The target was an ASCH domain-containing protein from Gemmobacter sp., possibly a single domain of the full protein, and the binder was a nanobody (VHH).

Target sequence: MMVAYSFKQRFAAQIADGSKAQTVRAPRRRHARPGEMIQLYAGMRSSNCVRIAPDALCTSVEPITIVFNSEGMIVGIWIDGAMVEDMDRFALADGFESLAAMSEFWATSHGLSREFRGVLVRWVPVIRVQQ

Starting nanobody: DVQLVESGGGLVQPGGSLRLSCAASGRIYRPLASGWFRQAPGKAREFVVAIAGSRTYHDAVSLEGRFTISRDNAKNTVYLQINSLRPEDTAVYYCASIFEEYDEDDDEYKRHIYWGQGTLVTVSS

The site on the target comprised strand residues G35–M37, L57–T59, W123 and V124, together with loop residues G18, S19, P34, P54 and P125–Q131. Residues were numbered sequentially along each chain, without an antibody numbering scheme. All structures and changes in binding described here were computational predictions, not experimental observations. In each round, a nanobody variant was compared with the incumbent, the best design up to that point.

Round 1 tested L32->T + Y57->E + R111->I + I113->M, and predicted affinity fell sharply. In the starting nanobody, L32 (CDR1) lay against target V126 and Y57 (CDR2) against target V124 and P125. In CDR3, R111 contacted target P54 and hydrogen-bonded to the V126 backbone, while I113 met target M37. The variant could not be placed reliably. Polar replacements facing nonpolar residues were a plausible cause, although no mutation was isolated.

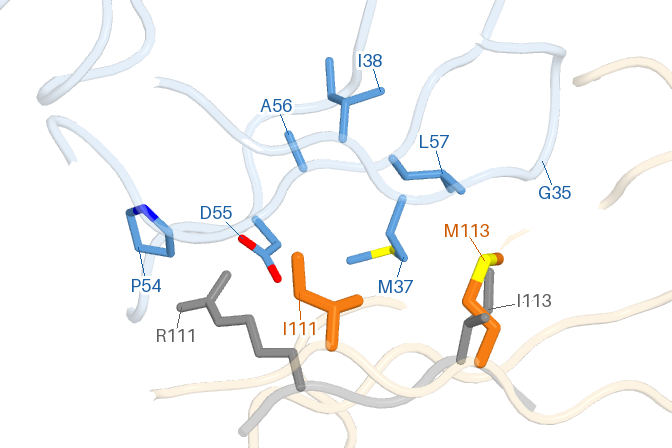
R111->I and I113->M near target M37, P54 and L57, overlaid on the incumbent's pose, with old side chains in gray, new ones in orange and target residues in blue. Throughout, dashed lines are the polar contacts of just the one model drawn; the description keeps to bonds found in a majority of the models.

In round 2, G53->F in CDR2 caused a large fall in predicted affinity. The glycine had only grazed target V129, and the variant had no dependable binding pose. The ring may have lacked room, or the loop may have needed the backbone freedom of glycine.

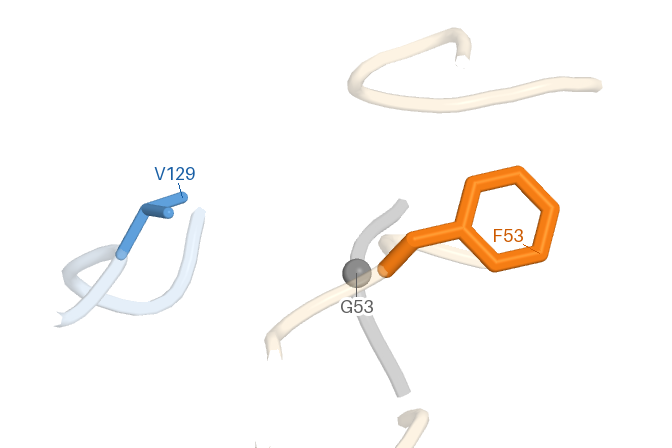
G53->F beside target V129.

Round 3 combined A33->P + Y57->P + R111->D + I113->W, and predicted affinity dropped steeply. A33 (CDR1) had rested on target V126, and the other positions had met target V124, P125, P54, V126 and M37. No credible pose emerged. The prolines could have distorted their loops, while aspartate reversed a charge and tryptophan added considerable bulk.

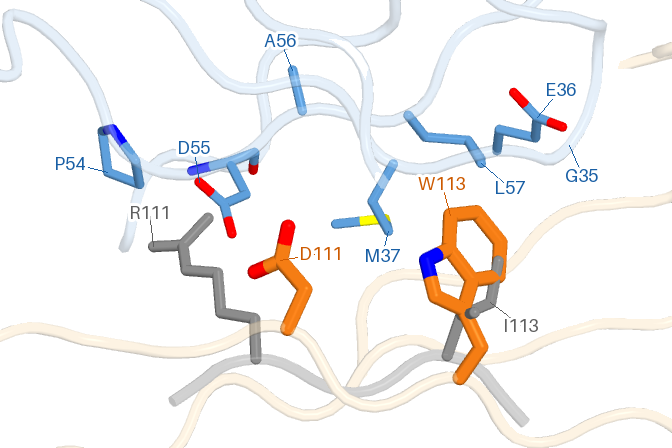
R111->D and I113->W overlaid on the incumbent's pose, near target M37, P54, D55 and L57.

With R111->Y alone in round 4, predicted affinity rose. The tyrosine lost the arginine's hydrogen bond to target V126 and lay against target P54 and D55. Nanobody E100 and Y109 gained packing on target R128, and nanobody A50 on target V124, while A33 drew back from target V126. Aromatic rings pack well on proline, which may have favored the exchange. The variant became the incumbent.

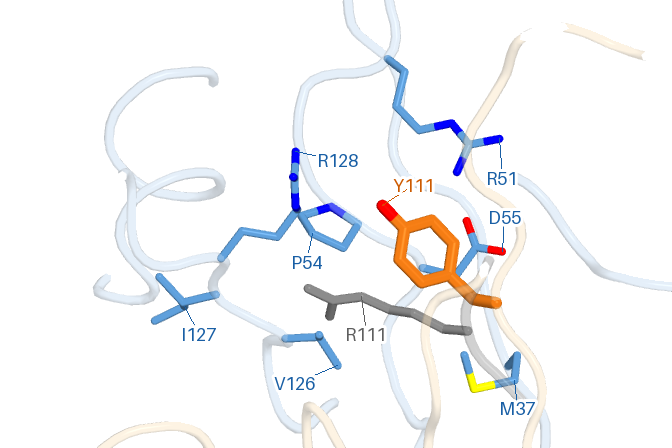
R111->Y among target P54, D55, V126 and R128.

Round 5 paired R55->A + Y57->P in CDR2 and lowered predicted affinity greatly. R55 had skimmed target D17, G18 and S19, and Y57 had covered target V124 and P125. The variant's placement was uncertain. As in round 3, proline removed the ring and constrained the backbone, but its effect was not tested separately.

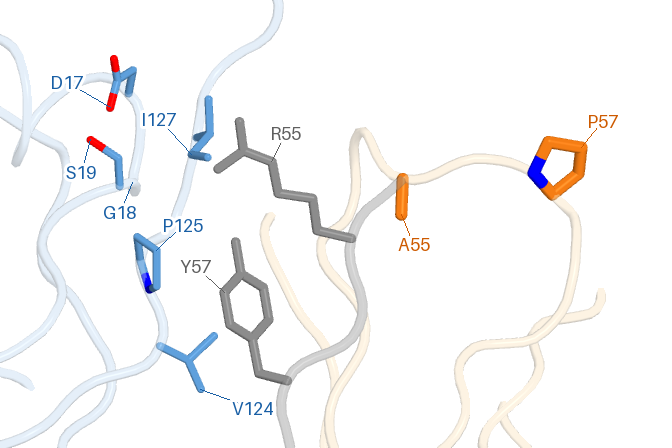
Y57->P and R55->A overlaid on the incumbent's pose, near target G18, S19, V124 and P125.

A33->V + E100->T, in round 6, raised predicted affinity. A33 had been only marginally in contact with target V126, whereas the larger valine packed against target V124. In CDR3, T100 gave up the glutamate's salt bridge to target R128 and met target V129. Nanobody Y111 moved from target D55 toward V126, and the new contacts of A50 and Y109 disappeared. Added nonpolar packing apparently outweighed the lost ion pair, and both mutations were carried forward together.

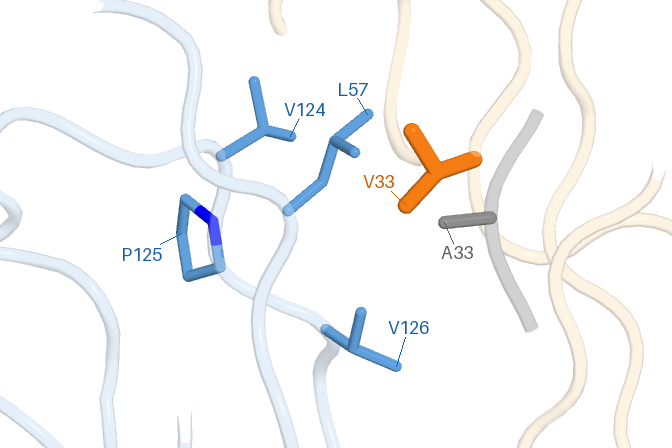
A33->V near target L57, V124 and V126.

Round 7 introduced Y57->R + D59->N + Y109->N + Y111->D, and predicted affinity fell far below the incumbent's. Y57 had packed on target V124 and P125, and Y111 on target P54, V126 and V129. D59 (CDR2) had brushed target T59 and S60, and Y109 (CDR3) target Q131. No trustworthy pose remained, perhaps because charged groups had replaced rings on largely nonpolar surfaces.

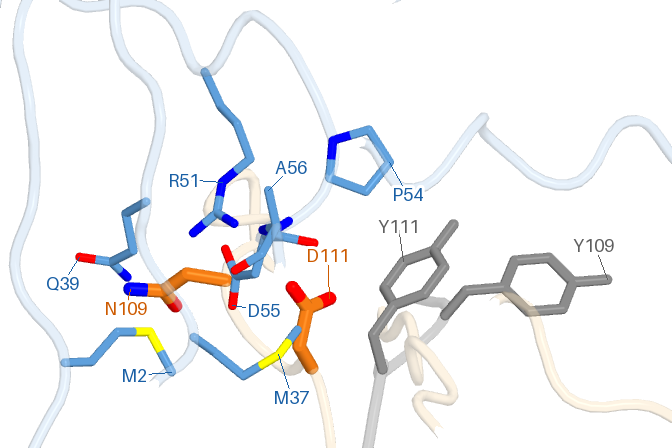
Y111->D and Y109->N overlaid on the incumbent's pose, near target R51, P54 and D55.

In round 8, I113->L produced a large rise in predicted affinity. The isoleucine had contacted target M37, and the leucine reached target L57 as well. Framework R45 formed a hydrogen bond to the backbone of target P34, while nanobody L32 left target V126. Leucine branches farther from the backbone and may have fitted this hydrophobic patch better at the same volume. It was retained.

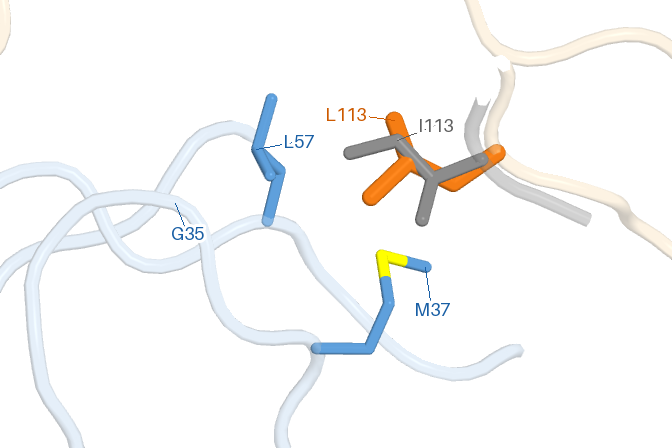
I113->L beside target G35, M37 and L57.

Round 9 tested R55->G + Y57->F + Y109->E + Y111->E, and predicted affinity fell heavily. In the incumbent, R55 hydrogen-bonded to the backbone of target G18, Y57 covered target V124 and P125, and Y109 met target V129. Y111 spanned target P54, V126 and V129 and hydrogen-bonded to the V129 backbone. The variant shifted on the target, and of these contacts only that with P54 survived. Nanobody T100 also lost target V129. Glutamate was probably ill suited to this nonpolar stretch, although the mutations could not be separated.

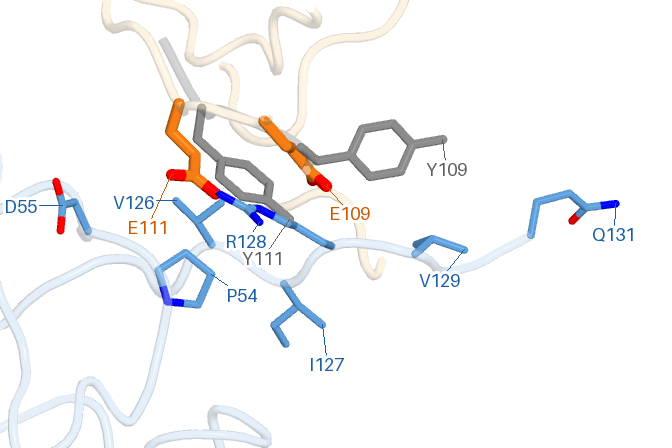
Y111->E and Y109->E near target P54, V126, V129 and Q131.

Round 10 combined T56->V + E104->S and left predicted affinity essentially unchanged. Neither the CDR2 position nor the CDR3 position made lasting contact with the target before or after mutation, consistent with the neutral result. The incumbent was kept.

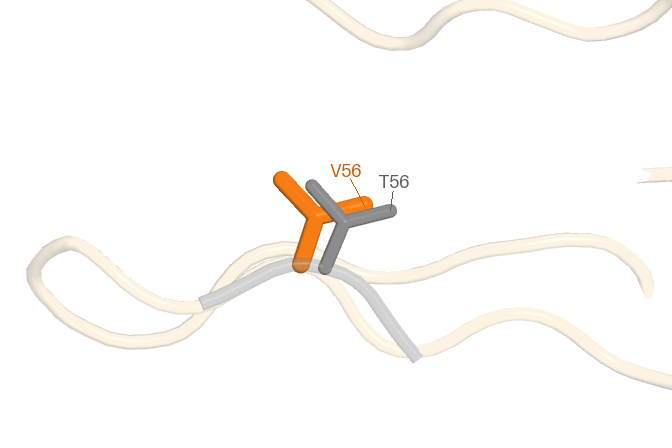
T56->V, with no target residue close enough to be drawn.

V33->I + R55->N lowered predicted affinity in round 11. I33 kept the valine's contact with target V124 and added V126, but N55 lost the hydrogen bond to target G18. Asparagine was probably too short to reach the backbone that arginine had engaged, and the extra packing did not appear to compensate.

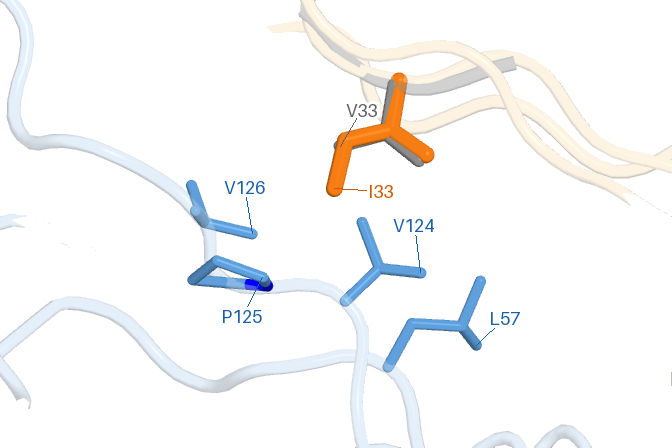
V33->I near target L57, V124 and V126.

In round 12, H112->S in CDR3 reduced predicted affinity. Neither side chain touched the target consistently. However, nanobody T100 and Y109 lost their packing on target V129, and Y111 lost its hydrogen bond to that residue. Nanobody L32 and V33 gained contact with target V126, and F47 with target V124. The histidine may have acted indirectly, holding CDR3 in a shape that engaged V129.

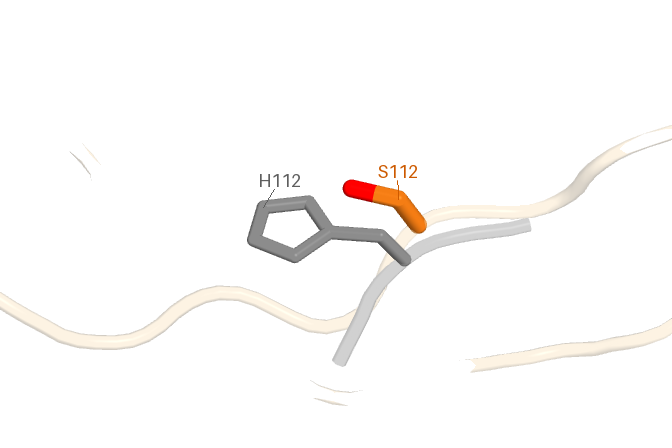
H112->S, with no target residue near enough to be shown.

Round 13 brought R30->I + P31->I + Y57->F + E101->S, and predicted affinity rose. F57 lay on target V124 and P125 just as tyrosine had, suggesting that the hydroxyl was dispensable. Positions 30 and 31 (CDR1) and 101 (CDR3) made no persistent target contact in either design. The contacts did not explain the gain, and all the mutations passed into the new incumbent.

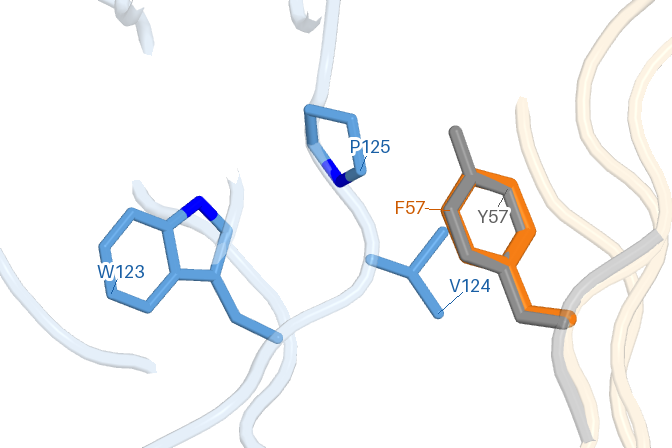
Y57->F beside target W123, V124 and P125.

Round 14 tested V33->I alone, with no appreciable change in predicted affinity. Isoleucine packed on target V124 as valine did, and valine was kept. Although the background differed, this result pointed to R55->N as the likelier source of the loss in round 11.

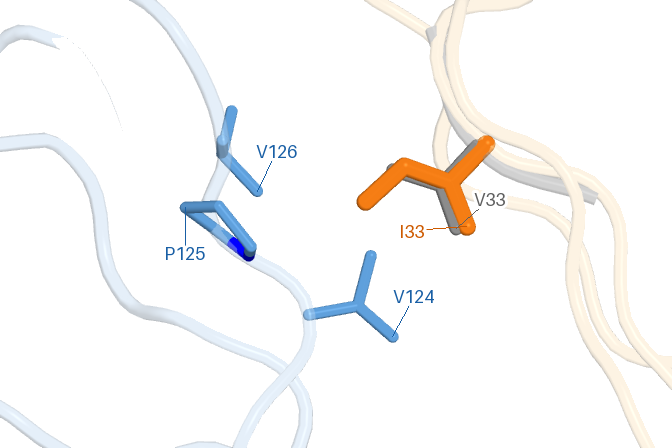
V33->I near target V124, P125 and V126.

With F57->L in round 15, predicted affinity declined. Leucine held target V124 but lost P125, and the nanobody shifted. Its V33, A50 and I98 gained contacts with target L57, V124 and A56, respectively, while its L32, R55 and I98 lost target V129, G18 and V126. Hydrophobicity alone seemed insufficient here, with a flat ring needed to cover the proline.

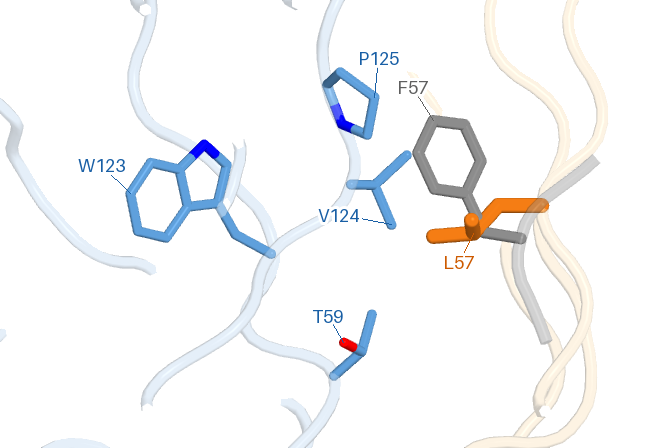
F57->L near target T59, V124 and P125.

Round 16 paired L32->F + D107->N, and predicted affinity fell markedly. L32 had contacted target V129, and F32 extended to target P54 and V126 as well. In CDR3, N107 lost the aspartate's faint contact with target Q131. Nanobody R55 lost target G18, T100 lost target V129, and I98 moved from target V126 to L57. The larger ring may have displaced its neighbors, although a role for D107->N was not excluded.

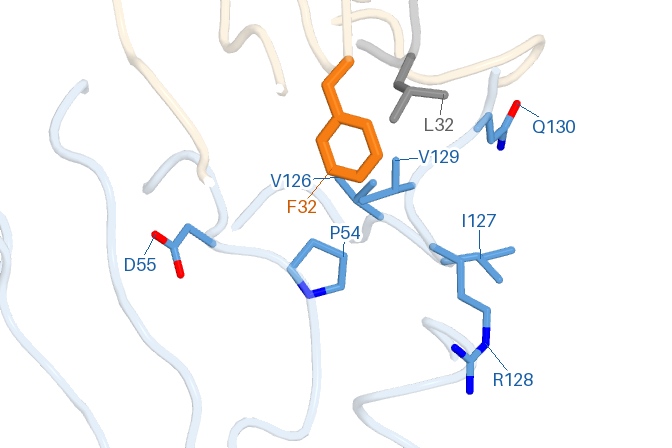
L32->F among target P54, V126 and V129.

Y111->A, in round 17, led to a fall in predicted affinity. Alanine kept neither the packing on target P54 and V126 nor the hydrogen bond to the V129 backbone. Nanobody T100 and Y109 also lost target V129, and Y109 lost target Q131, while nanobody I30 and L32 gained target V129 and V126, respectively. The tyrosine thus appeared to anchor the surrounding loop.

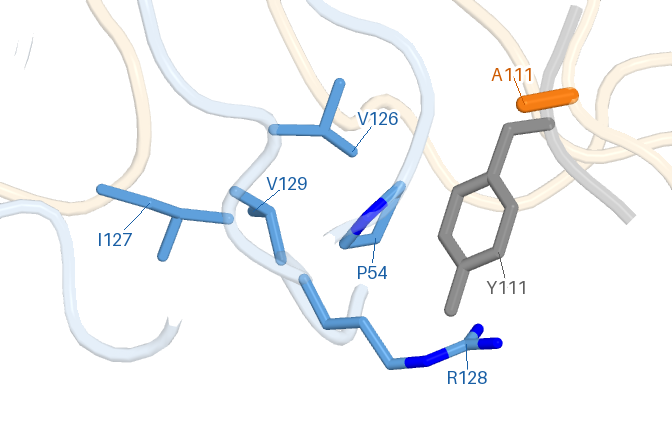
Y111->A near target P54, V126 and V129.

Round 18 tested D59->N + I98->L + Y102->T + L113->I, and predicted affinity decreased. Nanobody position 59 remained clear of the target. In CDR3, L98 kept target M37 but lost V126, T102 lost a glancing contact with target Q131, and I113 still met target M37 and L57. Nanobody L32, T100 and Y109 all left target V129, with L32 moving to target V126 and Y109 to target R51 and A53. Undoing the round 8 mutation may have contributed, though the contacts at position 113 did not show why.

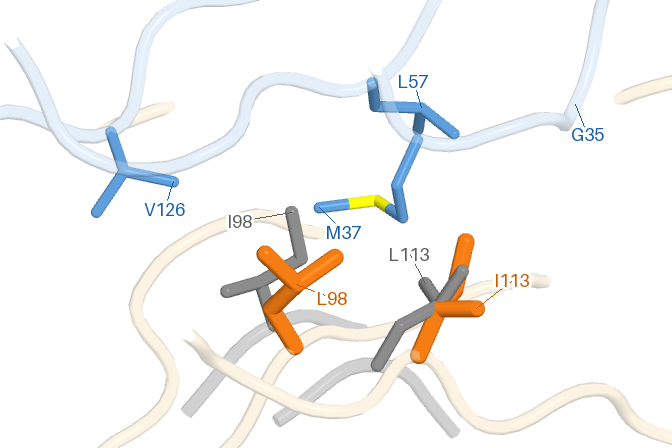
L113->I and I98->L near target M37, L57 and V126.

The best design overall was that of round 13, carrying R30->I + P31->I + A33->V + Y57->F + E100->T + E101->S + R111->Y + I113->L. Its predicted affinity was far above that of the starting nanobody, and its interface was modelled with confidence.

Final nanobody: DVQLVESGGGLVQPGGSLRLSCAASGRIYIILVSGWFRQAPGKAREFVVAIAGSRTFHDAVSLEGRFTISRDNAKNTVYLQINSLRPEDTAVYYCASIFTSYDEDDDEYKYHLYWGQGTLVTVSS

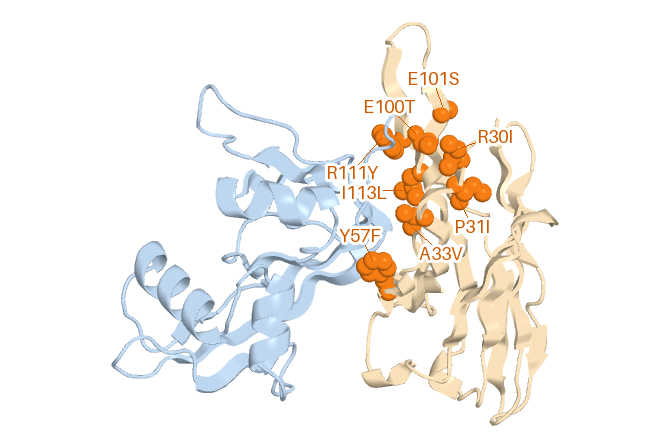
The whole final complex, with the target in pale blue, the nanobody in pale orange and side chains that differ from the start as orange spheres.

Overall, the predictions favored closely fitted nonpolar side chains, supported by hydrogen bonds to the target backbone. On the nanobody, they favored leucine at 113 against target M37 and L57, with I98 bridging target M37 and V126. They favored tyrosine at 111 over target P54, V126 and V129, and an aromatic ring at 57 plus valine or isoleucine at 33 on the target V124–P125 segment. Nanobody L32, T100 and Y109 gathered around target V129, and the long R55 reached the backbone of target G18. Framework F37, R45, F47 and W115, which were never varied, covered target P34, G35, L57 and T59.

The predictions disfavored phenylalanine in place of nanobody G53, serine in place of H112, leucine at 57 and alanine at 111. On the weaker evidence of combined mutations, they also argued against charge or proline at nanobody position 57, acidic residues at 109 or 111, a shortened side chain at 55 and added bulk at 32.